Designing a minibinder against Drosophila D-aminoacyl-tRNA deacylase

The target is D-aminoacyl-tRNA deacylase from Drosophila melanogaster.

Target sequence: MRAVIQRVKAAKVTVLDELVSSIGPGLCVLVGIKASDTAKDVEYLVRKILALRLFEEEGKRWQKSVKDLNLELLCVSQFTLYHRLKGNKPDFLAAMKGEEAQELYNQFLDRLGQSYDSTKIKDGKFGAYMQVHIENDGPVTINLESPEQKDTDREVDK

Starting binder sequence: GHEEVPFVMDEANMAEDFDILEKKLEKLLKKAKRRGKDSDHLIKKIKKIQKEVKKVRKRWEKLEKNGDDLKKVAAELEALFFKTYNVIQALR

Here is the predicted structure of the unmutated complex.
């Protein structure tokens, strides 16, 4: 499971110029789900995202987490994080399929809310044609990937 | 197979997606008419998209009722969102 995390002054999602969700200062989180991902991958990313010290305190950088400052998260599903390149043409065969990916993504949002504050977790519109407006603060961009499971013969939980 | 992955549009919410699209196209048509003669091309384009949306929605309703595969009609709906967004940009 992959995430691209951006520290923001503001971010929002629109569909056909209509507002779906917005945040002020906080994190914009793009989440990619691969075919073999499970609830263990969700728990890893939830813990890391909430604990990353990306905010300053008293003029010192890298001191506080989004949770420490009671800031918001805007989460967006982004299957293109599991791209493969054949020359300049991407494919996304490693990404988890539609409804299954949406179910695991919804678990990710629920676990974020349970581990933090559900009123601070904002979502895009899963699977829609969206505009994601990002005012990166810094810039600061962090890539995360959950660790691979030891018995990964590409089987999902038995 | 490989050609089916990844489809990103949520097939479960297509009724809402059609409603969003139809409501937006009505707003765009009103906006284009208020701009007058400079928007006649956009008015024609909006009306053409509205007709396509109605046709695609009817196909979706048949497929949904029969429990048939929705992937093709979902791709057509995605394309209509893209066309409508281009009209939004042209009217800015």
């Amino acid at each position: 499971m992959r995430a691209v995390i951006q520290r923001v002054k503001a971010a929002k999602v629109t569909v056909l110029d209509e507002l779906v969700s917005s945040i002020g200062p906080g994190l914009c989180v793009l989440v990619g789900i691969k075919a073999s991902d499970t609830a263990k991958d969700v728990e890893y990313l939830v813990r890391k995202i909430l604990a990353l010290r990306l905010f300053e305190e008293e003029g010192k950088r890298w001191q506080k987490s989004v949770k420490d400052l009671n800031l918001e998260l805007l989460c967006v599903s982004q299957f293109t994080l599991y791209h493969r390149l054949k020359g300049n043409k991407p494919d996304f065969l490693a990404a988890m399929k539609g409804e299954e990916a949406q179910e695991l993504y919804n678990q990710f949002l629920d676990r974020l809310g349970q581990s933090y504050d559900s009123t601070k977790i904002k979502d895009g519109k899963f699977g829609a044609y969206m505009q994601v407006h990002i005012e990166n603060d810094g810039p600061v961009t962090i890539n995360l990937e959950s660790p691979e499971q030891k018995d990964t013969d590409r089987e999902v939980d038995k | 197979g490989h050609e089916e992955v990844p489809f990103v549009m949520d097939e479960a919410n297509m009724a809402e997606d059609f409603d969003i699209l139809e409501k937006k196209l009505e707003k765009l048509l009103k906006k284009a008419k208020r701009r007058g003669k400079d928007s006649d091309h956009l008015i024609k384009k909006i009306k053409k998209i509205q007709k396509e949306v109605k046709k695609v929605r009817k196909r979706w309703e048949k497929l949904e009722k029969n429990g048939d595969d929705l992937k093709k009609v979902a791709a057509e709906l995605e394309a209509l969102f893209f066309k409508t967004y281009n009209v939004i940009q042209a009217l800015r």

Every structure and outcome here is a computer prediction, with nothing measured in the lab.

Trial 1. What do D10→G and E16→M do in the binder's first helix? D10 grazes target F126 and G127, while E16 forms a salt bridge with target K125.

Prediction: The pair is damaging, so the starting design remains the reference, the best design so far. The binder can no longer be placed reliably. Losing the salt bridge could be responsible, as could glycine loosening the helix.

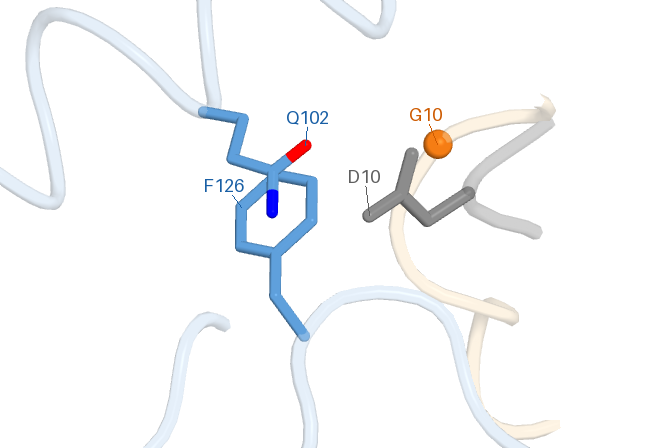
D10→G overlaid on the reference pose, with the old residue gray, the new one orange, and target Q102 and F126 blue. Dashes in these pictures mark polar contacts in a single prediction; the description keeps to bonds found in a majority of the models.

Trial 2. How does the binder fare with H2→V in its opening loop, plus D10→S and L21→F in helix 1? H2 has no lasting contact, D10 brushes target F126 and G127, and L21 just reaches target L16.

Prediction: These mutations are severely damaging and leave the binding position uncertain. The faint original contacts do not explain so large a loss.

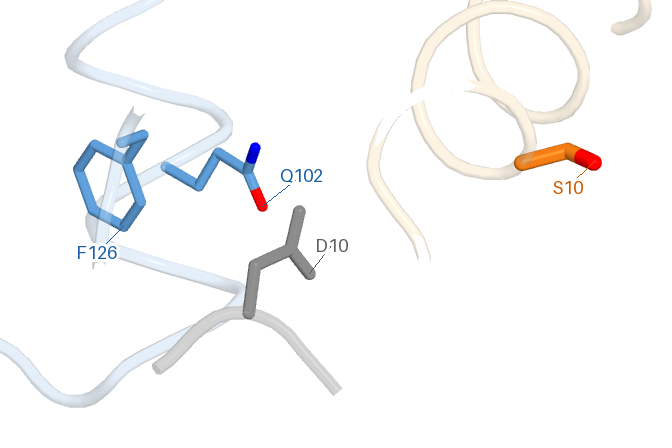
D10→S overlaid on the reference pose, near target Q102 and F126.

Trial 3. What follows from M9→R in the opening loop, D17→N in helix 1 and E78→K in helix 3? Only M9 meets the target, lightly, at G127.

Prediction: The set is tolerated, and the reference stays. Binder R9 rests against target F79 and hydrogen bonds to the backbone of target M96, while N17 skims target G127 and A128. Binder N13 gains a hydrogen bond to the backbone of target F126, yet the added contacts bring no clear benefit.

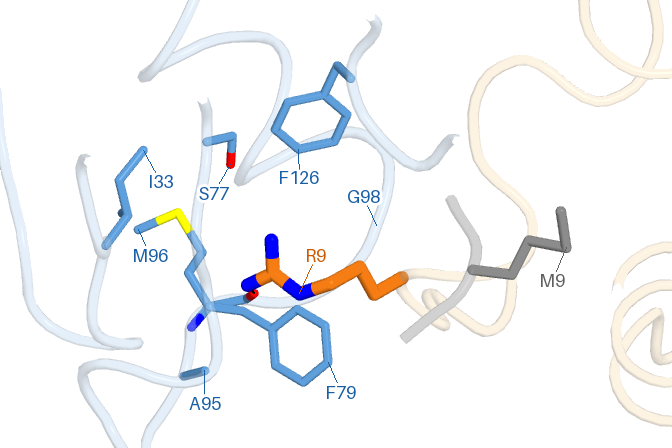
M9→R in the new pose, with target residues including F79, M96 and F126.

Trial 4. What about H2→L and V8→L in the opening loop, with K27→R in helix 1? H2 has no steady partner, V8 lies against target F79, and K27 pairs with target E18.

Prediction: All three are tolerated together, though not kept. R27 preserves the salt bridge, as suits another positive side chain, while L8 only grazes target F79.

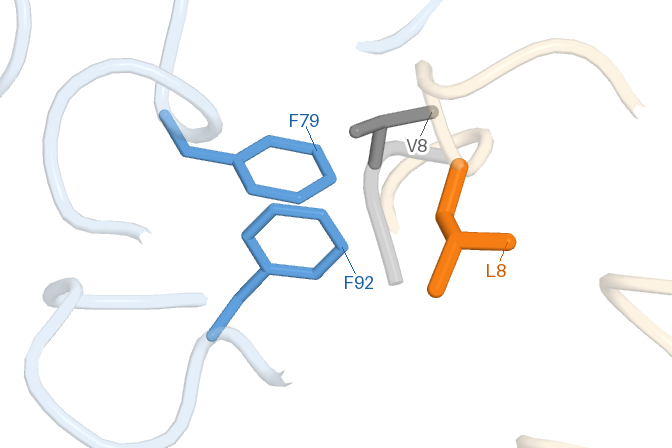
V8→L in the new pose, beside target F79 and F92.

Trial 5. What happens when loop mutations V5→D and P6→E join E16→A and, in helix 3, F81→L? V5 brushes target F92 and P6 rests on it. E16 pairs with target K125, and F81 sits against target L16 and Y129.

Prediction: The combination is damaging, with no dependable placement. Putting acids beside an aromatic ring, removing a salt bridge and shrinking a hydrophobic side chain are all plausible costs.

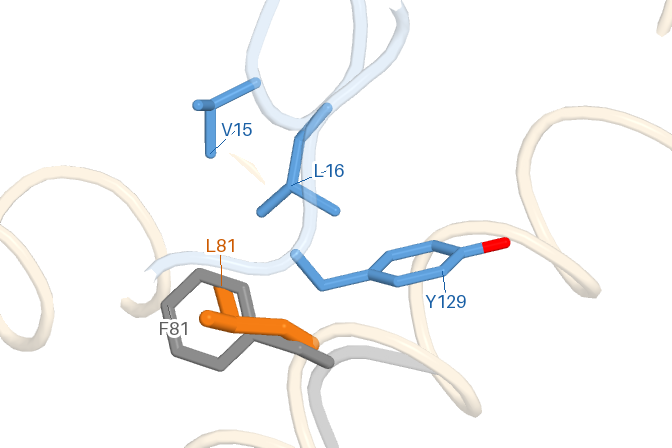
F81→L with target V15, L16 and Y129.

Trial 6. How do V8→L, E16→Q and, at the binder's tail, R92→H fare? V8 contacts target F79, while E16 and R92 form salt bridges with target K125 and D17, respectively.

Prediction: The effect is damaging, and the pose is unresolved. Since V8→L is tolerated in trial 4, suspicion falls on the lost charges. Every variant lacking E16 does worse, although none changes it alone.

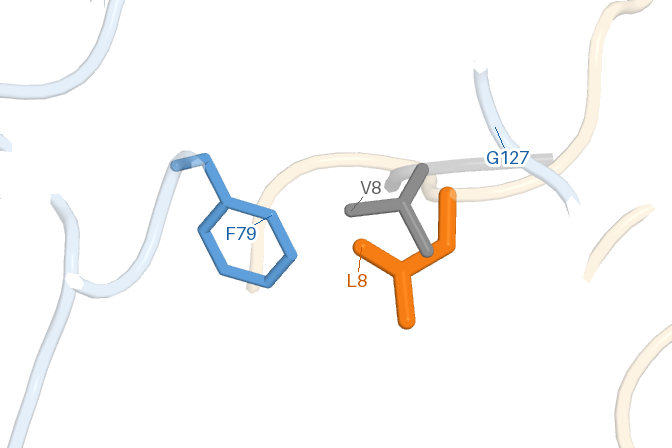
V8→L with target F79 and G127.

Trial 7. What comes of V8→I together with K24→R in helix 1? V8 touches target F79. K24 lies along target L16, hydrogen bonds to its backbone and forms a salt bridge with target E18.

Prediction: Though chemically conservative, the pair is severely damaging, and no reliable pose emerges. Arginine's broad tip may fail to reproduce lysine's fit, but the larger I8 could also be responsible.

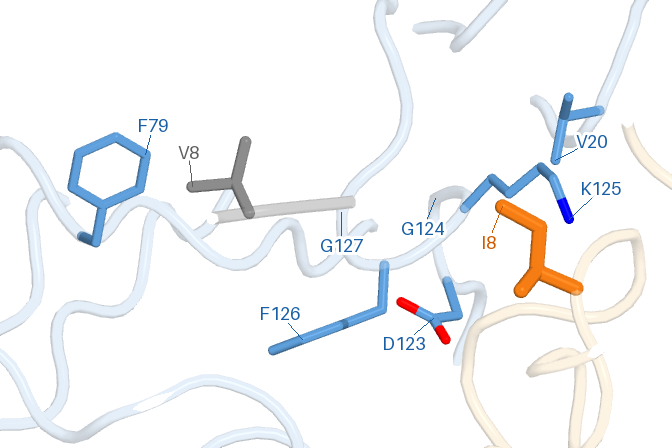
V8→I overlaid on the reference pose, with target residues including F79, K125 and F126.

Trial 8. How does the binder respond to D17→N with R92→K? Its own D17 has no stable contact, while R92 pairs with the target's D17.

Prediction: This pair is advantageous and becomes the reference. K92 keeps the salt bridge, N17 settles against target A128, and binder N13 hydrogen bonds to the backbone of target F126. A neutral amide may approach this loop more easily than an acid, although D17→N gives no net gain with its partners in trial 3.

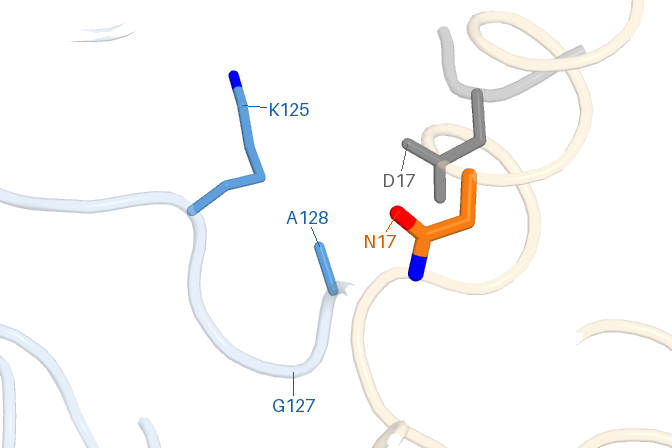
Binder D17→N with target K125, G127 and A128.

Trial 9. What if M9→Y, K24→F and K27→S accompany T84→L in helix 3? M9 now lies against target A128 and Y129. K24 holds target L16 and E18, K27 also pairs with E18, and T84 touches L16.

Prediction: The set is severely damaging, leaving the binder without a trustworthy position. Neither F24 nor S27 can form a salt bridge with target E18, a likely cost, and the larger side chains may crowd target L16.

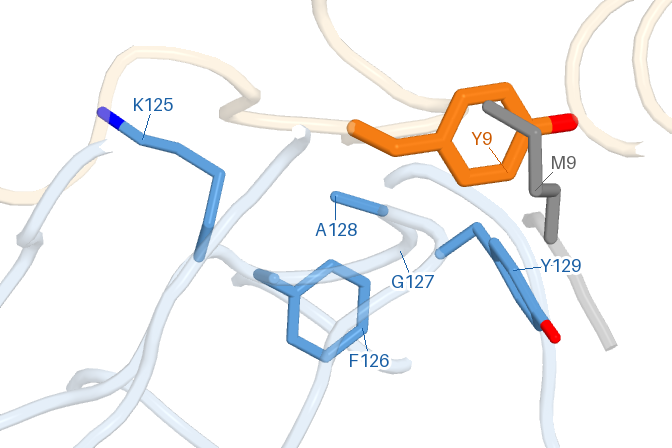
M9→Y overlaid on the reference pose, with target K125 through Y129.

Trial 10. What results from M9→R, the helix 1 mutations D10→F and N13→T, and K71→N in helix 3? M9 contacts target A128 and Y129. D10 touches target F126 and G127 and hydrogen bonds to the backbone at G98 and G127. N13 hydrogen bonds to target Q102 and the F126 backbone, while K71 has no regular partner.

Prediction: The combination is advantageous and is carried forward. The pose shifts, with F10 lying across target G98, E99 and Q102. T13 nestles against Q102 and hydrogen bonds to it, while R9 only brushes it. N71 touches target K97 and bonds to the G98 backbone, and binder N17 takes over the bond to target F126. Burying the new ring probably helps, but no mutation can take sole credit.

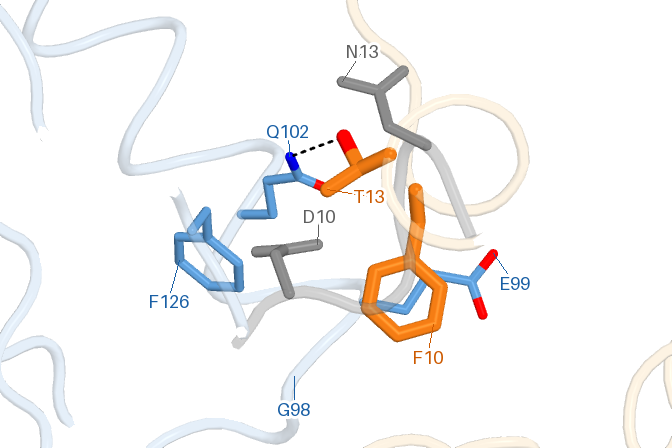
D10→F and N13→T in the new pose, with target G98, E99, Q102 and F126.

Trial 11. What is the effect of R9→N, I20→V in helix 1, and F81→M and F82→L in helix 3? R9 skims target Q102, and I20 skims target L16 and K125. F81 contacts target V15, L16, A128 and Y129, and F82 also meets Y129.

Prediction: These are tolerated, without replacing the reference. M81 retains target L16 and A128, L82 still reaches Y129, and the light contacts persist. Aromatic rings therefore seem dispensable at binder positions 81 and 82.

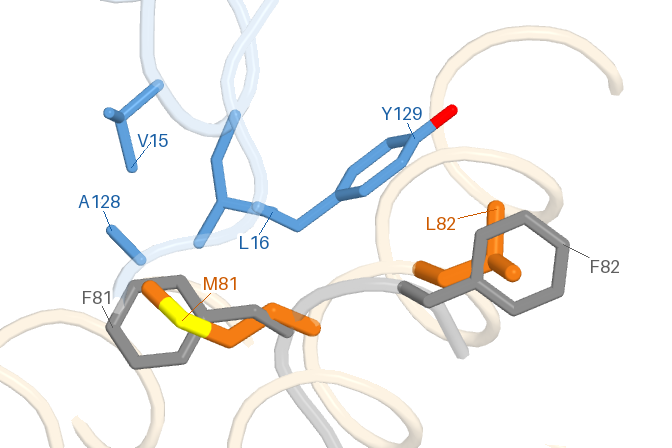
F81→M and F82→L with target V15, L16, A128 and Y129.

Trial 12. How does F81→M fare alongside P6→R in the opening loop and W60→F in helix 2? F81 sits among target V15, L16, A128 and Y129, whereas neither P6 nor W60 has a steady contact in this pose.

Prediction: The trio is advantageous and becomes the reference. R6 forms a salt bridge with target E103, M81 rests only on target A128, and F60 has no lasting contact. Binder N71 lets go of target K97. The new charge pair is the likeliest benefit, though it is not tested alone.

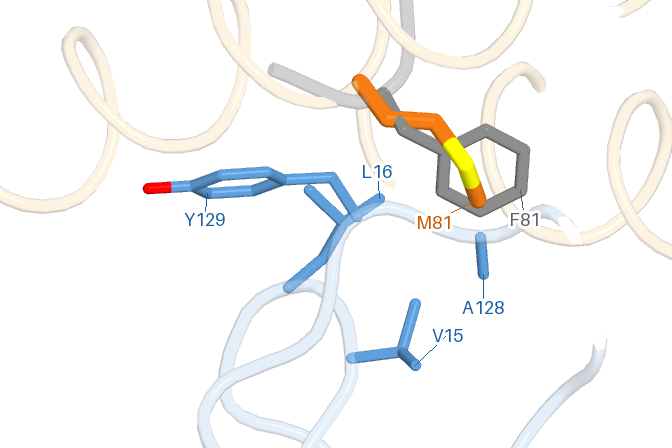
F81→M with target V15, L16, A128 and Y129.

Trial 13. What do R9→L and the helix 3 mutations E78→R and Y85→F bring? R9 grazes target Q102, E78 now leans on target Y129, and Y85 meets target Y129 and Q131.

Prediction: Together they are damaging. R78 and F85 keep the same partners, and L9 sits more closely against target Q102, so the contacts leave the loss unexplained.

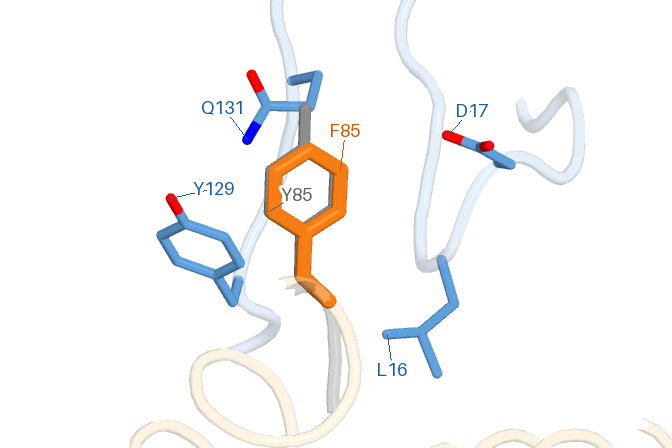
Y85→F with target L16, D17, Y129 and Q131.

Trial 14. What happens with L21→F in helix 1, plus M81→R and I88→S in helix 3? L21 brushes target L16, M81 touches target A128, and I88 covers target L16 and D17.

Prediction: The result is severely damaging, and the binder's placement becomes unclear. A charge at position 81 and a small polar residue at 88 probably suit this hydrophobic patch poorly. L21→F also appears in the severe loss of trial 2, so crowding is possible.

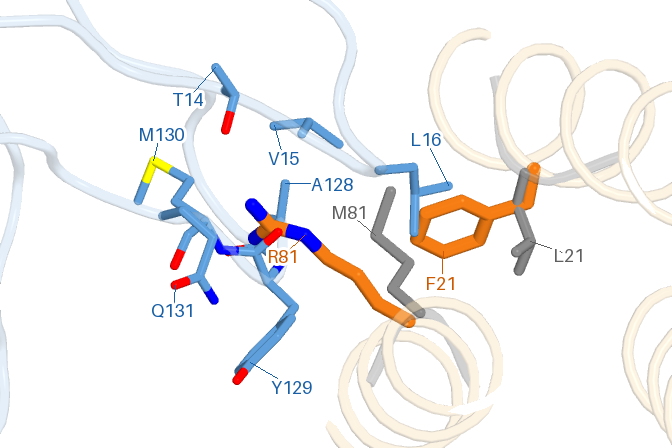
M81→R and L21→F overlaid on the reference pose, with target residues including L16, A128 and Y129.

Trial 15. What if R6→V comes with F10→D, T13→N and M81→F, which restore starting residues? R6 pairs with target E103, and F10 covers target G98, E99, Q102 and F126. T13 engages target Q102 and F126, and M81 meets target A128.

Prediction: This is severely damaging, and the binder adopts a different pose. V6 has no steady partner, D10 touches target G127, N13 bonds to the target F126 backbone, and F81 meets target L16 and Y129. Since either residue serves at position 81 in trial 11, the loss probably stems from positions 6, 10 or 13.

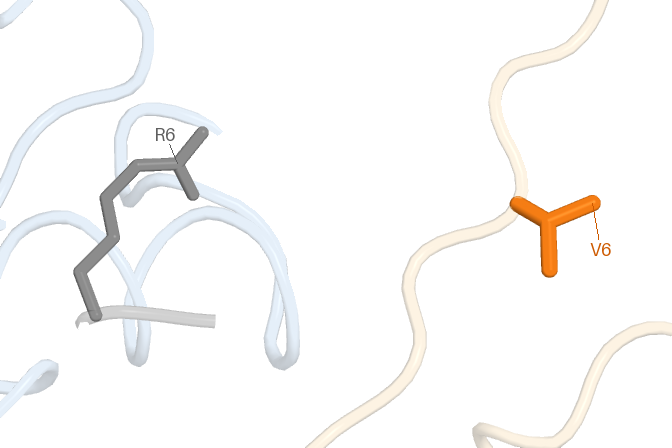
R6→V in the new pose, with no target residue near enough to draw.

Trial 16. How do V8→I, K24→F, E78→A and F82→A fare? V8 lightly touches target Q102 and N106, K24 grips target L16 and E18, and both E78 and F82 lie against target Y129.

Prediction: The mutations are severely damaging, and no convincing pose remains. Phenylalanine cannot make lysine's polar bonds, and the alanines probably leave target Y129 less covered. Every variant replacing K24 fares far worse, though always with other mutations present.

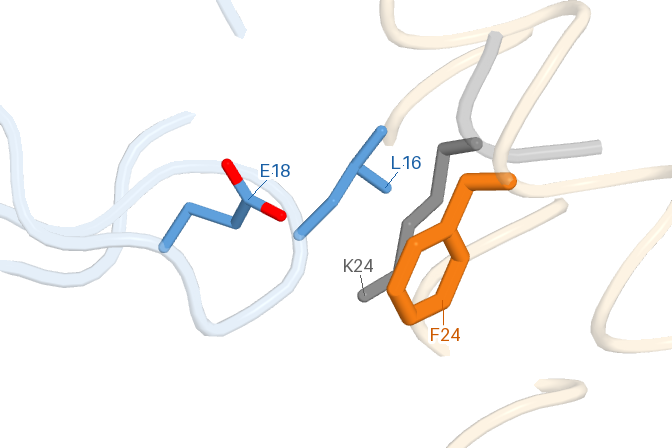
K24→F with target L16 and E18.

The best design comes from trial 12 and is predicted to be far better than the start, with a confidently modelled interface. It carries P6→R, M9→R, D10→F, N13→T, D17→N, W60→F, K71→N, F81→M and R92→K.

Final binder sequence: GHEEVRFVRFEATMAENFDILEKKLEKLLKKAKRRGKDSDHLIKKIKKIQKEVKKVRKRFEKLEKNGDDLNKVAAELEALMFKTYNVIQALK

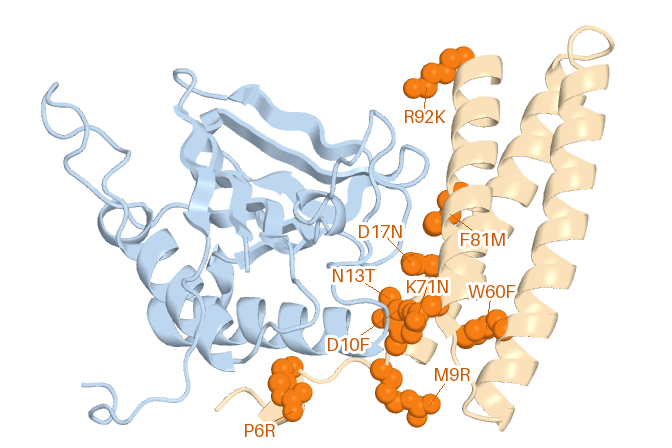
The final complex, with the target pale blue, the binder pale orange and side chains that differ from the start as orange spheres.

The predictions favor a binder that covers target L16, A128 and Y129 with helix 3, using hydrophobic side chains at 81, 82 and 88, supported by E78, T84 and Y85. They also favor aromatic F10 and small, polar T13 near target Q102, with amides at 17 and 71 bonding to the target backbone at F126 and G98. Complementary charges complete the interface: binder R6 with target E103, E16 with target K125, K24 with target E18, and lysine or arginine at 92 with target D17.

The predictions argue against replacing binder K24, neutralizing E16, enlarging L21, or putting charged or small polar residues at 81 and 88. Because the mutations always come in groups, each of these preferences remains an inference.